Side-chain edits in a nanobody designed against a Streptomyces finlayi membrane protein

The target is a membrane protein from Streptomyces finlayi, possibly a single domain of it: MPVVLTVFITALQAALWGYARNLAQSAAREGVTAGRMYGAGPGAGAAQARSVLKRRAGTNLTGHAVSTAGSSPNLIRITVTGRAQSLVPGIPDWPVTAQASGEVERWTVPQ

The starting nanobody, numbered sequentially along its chain, is: QVQLQESGGGLVQAGGSLRLSCAASGSGSLILLMGWYRQAPGKEREQVAGISILGATKYADSVKGRFTISRDNDTVYLQMNSLKPEDTAVYYCAAIALLLTPDGELQQYWGQGTQVTVSS

Structure prediction before any mutation:
């Protein structure tokens, strides 16, 4: 059953890709949470995102990198990239990109 | 639930060899990826090698050519040759498994670790 086996392996690979993408997205969101805090900034956000990746990436997201491109004084943007491991010998790992953004917290007086 | 049991660690002289084994147990799971990680004192845990259910392998650059990962069903092996003092660490087995249930999801599992010490 070559067609049935191919469909099954493709589904498993898609699940692993999704698992890796969810990790990348989680790291990006945690980076934004850290970076948007008053006085923190995009660098602190990137550091938090890298910390999440180092703790949680395991074997399913490799070659990961964090970018703060697109950030501004009022906006934190964190982009996480990497590759999901291929199940099949000879087939390259699959690219993963995830992004999050959030507005920088401002000093506010209670209303 | 998947349980991972490591063995084969120990003390070895520089230039020597060790073979680590990790057996995964637990019914109802399909183990898609298995691998080895290591953590030296004061350092972060790093990936050493990984292998898929279909035999695709990956290695850290620091161990390429010296370490070989292999897999027989749900048991993974790491053959470590030409060992250096820098390879001294606790080695952890890890796996990513799919539970074979209607609501099955991927989960990552870790072993308890086995000490490898390379003396000069």
């Amino acid at each position: 059953m070559p067609v049935v086996l191919t469909v099954f392996i493709t589904a498993l690979q898609a699940a692993l890709w999704g698992y890796a993408r969810n990790l990348a997205q989680s790291a990006a969101r945690e980076g934004v949470t850290a970076g948007r805090m008053y006085g923190a900034g995009p660098g602190a956000g990137a550091a938090q995102a890298r910390s999440v990746l180092k703790r949680r990436a395991g074997t399913n997201l490799t070659g990961h990198a964090v970018s703060t491109a697109g950030s501004s004084p009022n906006l934190i943007r964190i982009t996480v990239t990497g590759r999901a491991q291929s199940l099949v010998p000879g087939i390259p790992d699959w690219p993963v990109t995830a992004q999050a953004s959030g507005e920088v917290e401002r000093w506010t007086v209670p209303q | 639930q998947v349980q991972l049991q490591e063995s084969g660690g120990g003390l070895v002289q520089a230039g020597g060899s060790l073979r680590l084994s990790c057996a995964a147990s637990g019914s109802g799971s399909l183990i898609l990826l298995m691998g080895w990680y290591r953590q030296a004192p004061g350092k972060e845990r790093e990936q050493v090698a990984g292998i898929s259910i279909l035999g695709a392998t990956k290695y850290a650059d620091s161990v390429k050519g010296r370490f070989t990962i292999s897999r027989d069903n749900d048991t993974v092996y790491l053959q470590m040759n030409s060992l250096k003092p820098e390879d001294t660490a606790v080695y952890y087995c890890a796996a990513i498994a799919l539970l074979l249930t209607p609501d099955g999801e991927l989960q990552q599992y870790w072993g308890q670790g086995t000490q490898v010490t390379v003396s000069s």

All structures and binding effects described here are predicted by computation, and none is measured.

The first mutant changes binder Ala94 to Asn in CDR3, and the predicted effect is beneficial. Alanine makes no lasting contact, whereas the asparagine amide hydrogen bonds to target Thr59, including its backbone, which plausibly anchors that loop. Binder Leu33 and Gln108 also gain contacts with target Leu87 and Asn60, respectively, while binder Leu30 leaves target Leu12. This mutant becomes the parent.

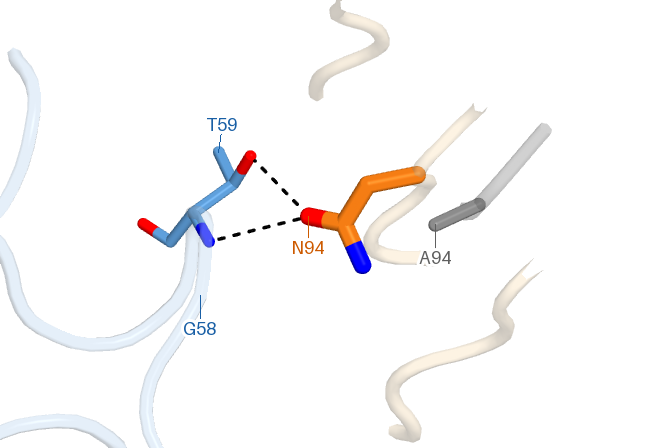
Binder Ala94 to Asn, with the old side chain in gray, the new one in orange, and target Gly58 and Thr59 in blue. Only one of the repeated predictions is pictured each time, with dashes for its possible hydrogen bonds; the text counts only contacts that most of the models share.

When binder Leu32 to Ser, Ser52 to Trp, Ala56 to Val and Gln108 to Asn are combined, modelled engagement of the target wanes sharply. No reliable complex emerges. In the parent, Leu32 lies against target Leu16, Ser52 bonds to the backbone of target Leu87, Ala56 meets target Val88 and Pro89, and Gln108 bonds to target Tyr19 and the loop around Thr59. Any of these could be disturbed, so the parent stands without one edit taking the blame.

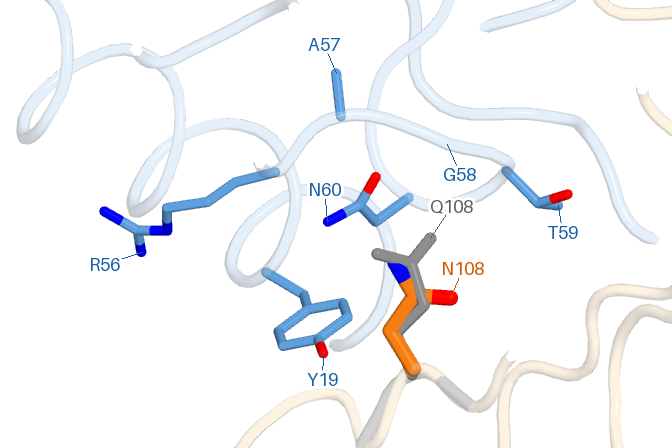
Binder Gln108 to Asn, laid onto the parent's pose, near target Tyr19, Arg56, Thr59 and Asn60.

With binder Leu32 to Thr, Leu33 to Met, Asn94 to Asp and Gln108 to Trp, predicted affinity falls steeply. The binder has no dependable placement, and the edits are dropped. Both CDR1 leucines normally touch target Leu16, and both CDR3 amides bond to target Thr59. Aspartate lacks asparagine's side-chain donor and tryptophan is far bulkier than glutamine, but their effects cannot be separated.

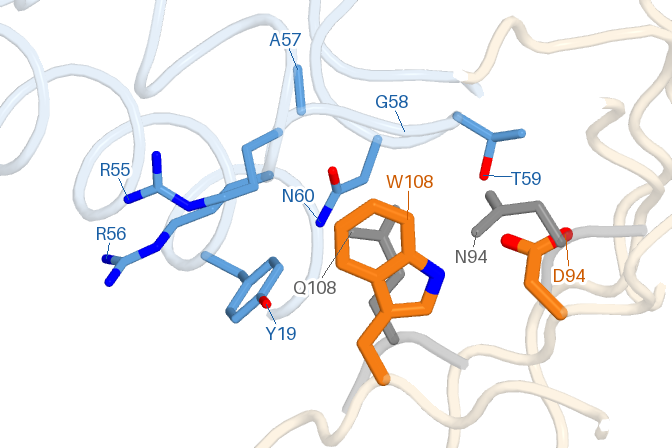
Binder Gln108 to Trp and Asn94 to Asp, with target Tyr19, Gly58, Thr59 and Asn60.

Together, binder Gly35 to Ala, Gly55 to Leu, Lys58 to Thr and Ile96 to Val are expected to tighten binding. The methyl added at CDR1 position 35 reaches target Thr59, and Val96 in CDR3 keeps isoleucine's contacts with target Tyr19, Thr59 and Asn60. In CDR2, position 55 still only grazes target Pro89, and Thr58 gives up lysine's salt bridge to target Asp93 and most of its contact with Gln85. Binder Leu33 also loses target Leu87. A closer fit around Thr59 may outweigh these losses, though no edit is isolated. All four pass into the parent.

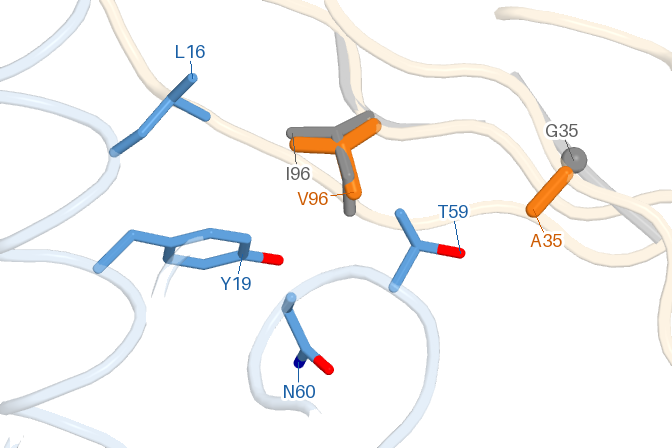
Binder Ile96 to Val and Gly35 to Ala, with target Leu16, Tyr19, Thr59 and Asn60.

For binder Leu33 to Asn, Ala35 to Asn, Asn94 to Ser and Leu106 to Trp, the computed verdict is strongly detrimental. The complex cannot be modelled with confidence. The first three positions all contact target Thr59 in the parent, and Leu106 in CDR3 rests on helical target residues Ala15, Leu16 and Tyr19. Added polarity, a shortened hydrogen-bonding group or extra bulk could each be responsible, and none is kept.

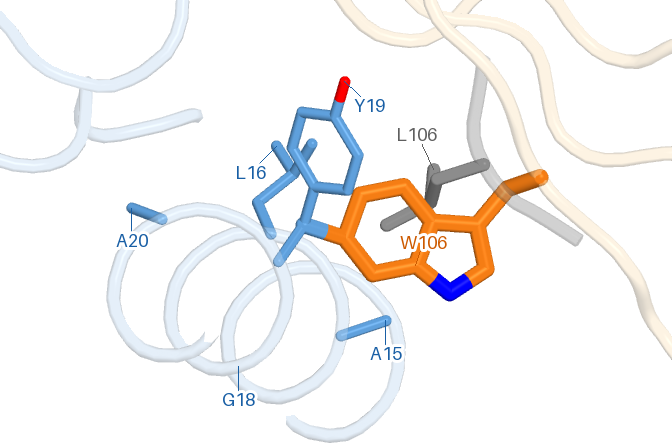
Binder Leu106 to Trp, beside target Ala15, Leu16 and Tyr19.

On reverting binder Asn94 to Ala, predicted engagement wanes greatly. The edit removes the group that hydrogen bonds to target Thr59, and no credible binding arrangement remains. The starting design does adopt a pose with alanine here, so the parent may have grown more dependent on this anchor. Asn94 stays.

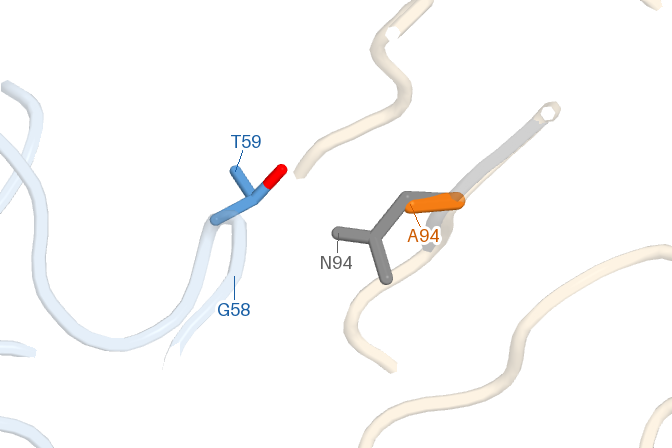
Binder Asn94 to Ala, superposed on the parent's pose, with target Gly58 and Thr59.

With binder Gln108 to Thr, predicted affinity rises. Glutamine reaches along the target backbone at Arg56, Gly58, Thr59 and Asn60. The shorter threonine keeps the main-chain bond to target Tyr19 and makes side-chain hydrogen bonds with Tyr19 and Asn60. Binder Tyr37 and Asn94 each lose a bond to target Thr59, so a compact, well-placed hydroxyl seems to matter more than an extensive network. Thr108 joins the parent.

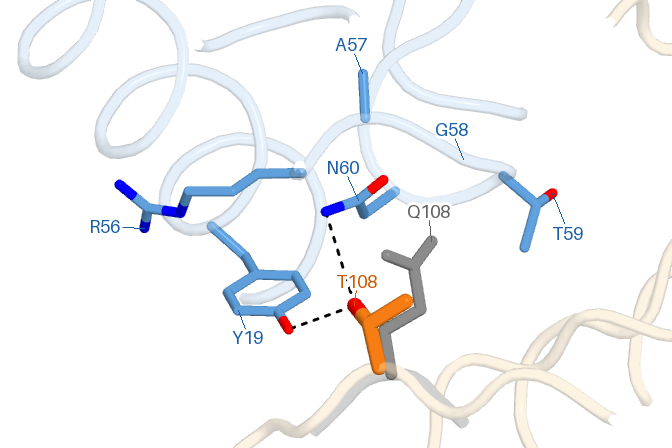
Binder Gln108 to Thr, with target Tyr19 and the stretch from Arg56 to Asn60.

Reverting binder Leu55 to Gly is expected to leave binding about as tight. Either residue merely brushes target Pro89, which suggests that this leucine contributed little to the earlier combined gain. The parent retains Leu55.

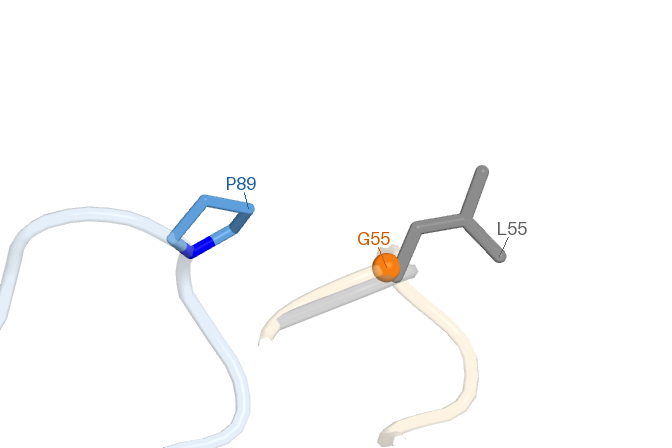
Binder Leu55 to Gly, near target Pro89.

The combination of binder Ile51 to Arg, Leu54 to Ile, Ala56 to Phe and Leu106 to Phe is predicted to be highly detrimental. It yields no trustworthy pose and is set aside. In the parent, Ile51 has no stable target contact, Leu54 meets target Ile9 and Leu87, Ala56 meets target Val88 and Pro89, and Leu106 lies on the target helix. Aromatic rings could crowd these sites, but the new charge or altered branching might equally be the cause.

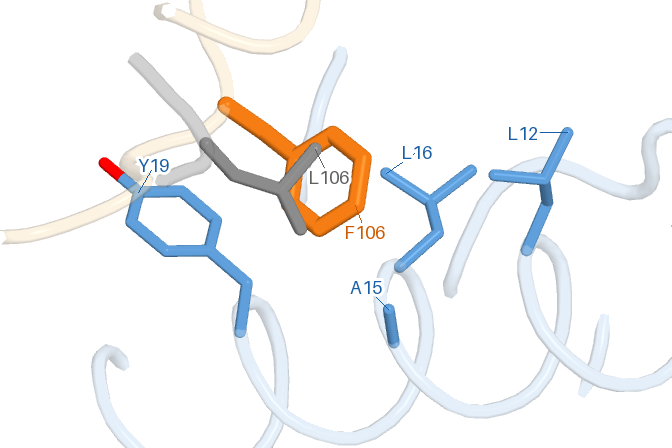
Binder Leu106 to Phe, with target Leu12, Ala15, Leu16 and Tyr19.

After the edit of binder Thr108 to Pro, modelled engagement wanes. Proline touches target Asn60 but has neither a hydroxyl nor a backbone NH, which probably explains the loss of threonine's hydrogen bonds to target Tyr19 and Asn60. The salt bridge from binder Glu44 to target Lys54 also disappears. The parent keeps threonine.

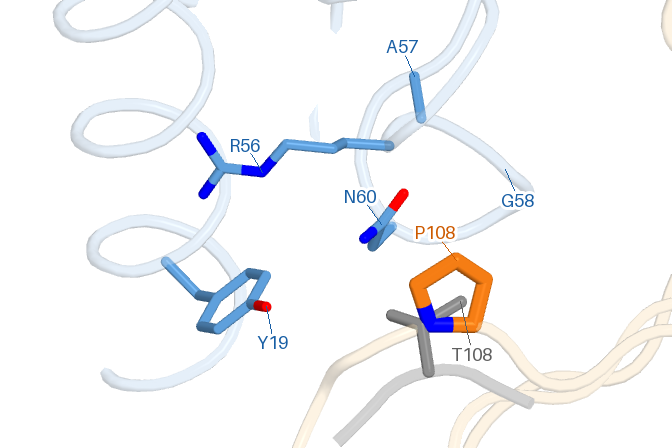
Binder Thr108 to Pro, with target Tyr19, Gly58 and Asn60.

With binder Leu33 to Tyr, computed affinity falls sharply. Leucine fits among target Leu16, Thr59 and Gln85, whereas the mutant finds no convincing placement. The space is probably unsuited to a long, rigid ring with a polar tip, and Leu33 is retained.

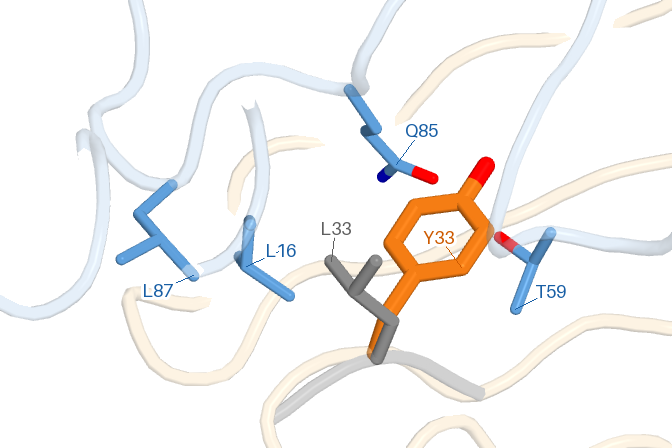
Binder Leu33 to Tyr, laid onto the parent's pose, among target Leu16, Thr59, Gln85 and Leu87.

Binder Val96 to Gln is expected to leave binding much weaker. Glutamine touches target Leu16 and hydrogen bonds to Thr59 and Asn60, but gives up valine's nonpolar contacts with target Tyr19, Thr59 and Asn60. Binder Thr108 also loses its bonds to Tyr19. The new polar contacts apparently cannot replace the fit of a branched hydrocarbon such as valine or isoleucine, and the edit is discarded.

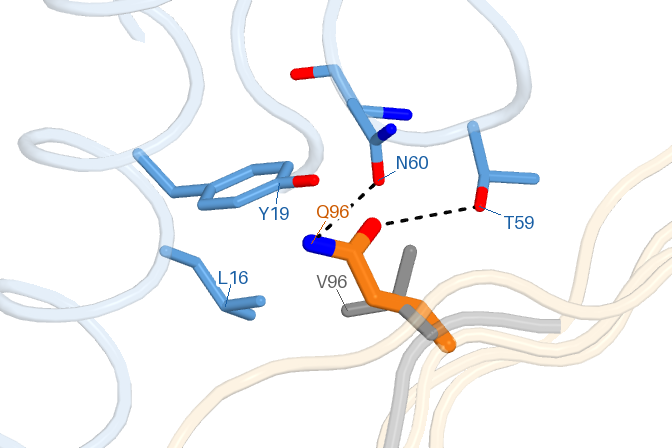
Binder Val96 to Gln, with target Leu16, Tyr19, Thr59 and Asn60.

For binder Leu106 to Asp, the predicted effect is detrimental. Leucine covers target Ala15, Leu16 and Tyr19, while aspartate makes no persistent contact, as might be expected of a charge facing a largely nonpolar patch. Binder Thr108 loses its bonds to target Tyr19 and Asn60. Binder Tyr37 and Asn94 regain bonds to target Thr59, and binder Gln107 reaches Tyr19, but these seem not to compensate. Leu106 stays.

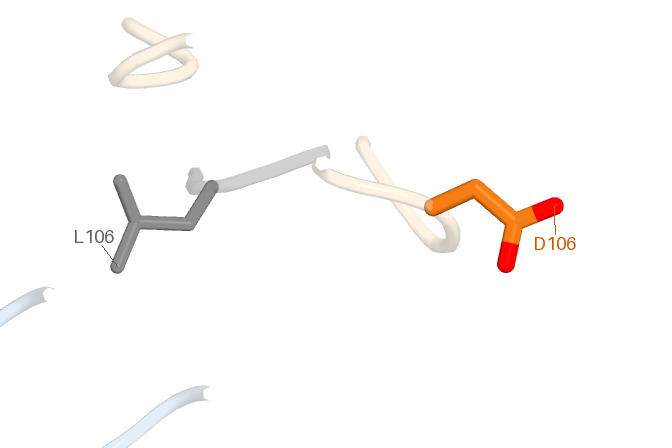
Binder Leu106 to Asp, with the parent laid onto the new pose and no target residue close enough to be drawn.

With binder Ile51 to Val in CDR2, predicted engagement persists essentially unchanged. Neither side chain holds a contact with the target, so the missing carbon presumably costs little. The parent keeps isoleucine.

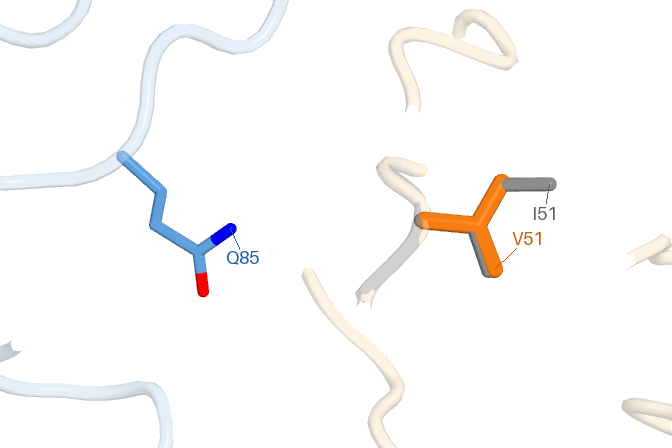
Binder Ile51 to Val, with target Gln85.

On changing binder Leu54 to Gln, modelled affinity falls steeply. Leucine bridges target Ile9 in a helix and Leu87 in a loop, and without it no reliable complex forms. A polar amide is probably a poor partner for these hydrocarbon side chains, so the edit is not adopted.

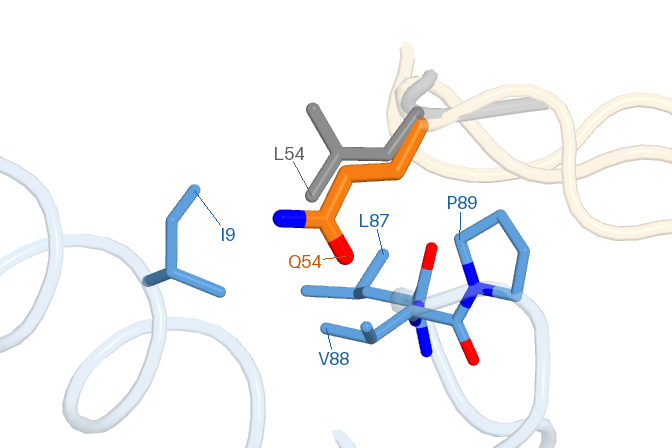
Binder Leu54 to Gln, superposed on the parent's pose, with target Ile9, Leu87, Val88 and Pro89.

Binder Ile53 to Val is expected to leave binding roughly as tight. Both residues only skim target Leu87, so this CDR2 position appears peripheral. The parent is unchanged.

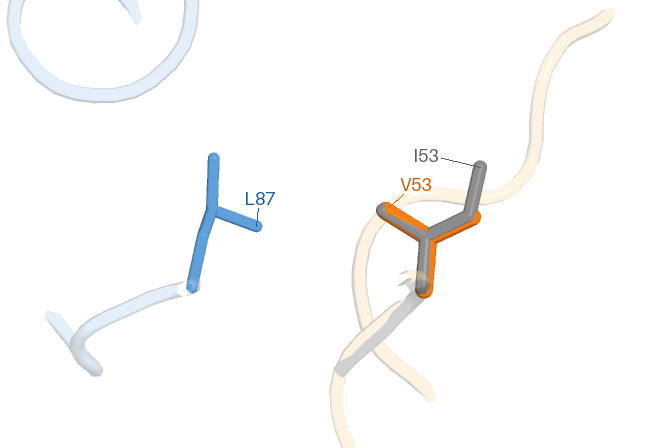
Binder Ile53 to Val, near target Leu87.

The best design is the parent obtained with Gln108 to Thr, which also carries Gly35 to Ala, Gly55 to Leu, Lys58 to Thr, Ala94 to Asn and Ile96 to Val. It is predicted to bind far better than the start, with a confidently modelled interface. Its sequence is: QVQLQESGGGLVQAGGSLRLSCAASGSGSLILLMAWYRQAPGKEREQVAGISILLATTYADSVKGRFTISRDNDTVYLQMNSLKPEDTAVYYCNAVALLLTPDGELQTYWGQGTQVTVSS

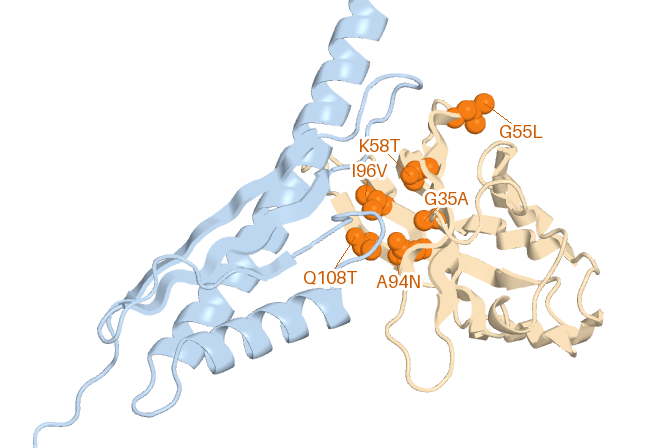
The final complex, with the target in pale blue, the binder in pale orange and the side chains that differ from the start as orange spheres.

The predictions favor aliphatic side chains against the target's nonpolar surfaces: binder Leu33 at target Leu16, Leu54 between target Ile9 and Leu87, Val96 against target Tyr19, and Leu106 on target Ala15, Leu16 and Tyr19. They also favor short polar anchors, with binder Asn94 bonding to the target Thr59 backbone and Thr108 to target Tyr19 and Asn60. Binder Leu32, Ala35, Ser52 and Ala56 and framework residues Tyr37, Glu44, Arg45 and Trp110 complete the modelled interface, though none is tested alone. Binder positions 51, 53 and 55 tolerate the smaller residues tried. The changes to avoid in the binder are tyrosine at 33, a polar amide at 54 or 96, a negative charge at 106, and the loss of hydrogen-bonding groups at 94 or 108.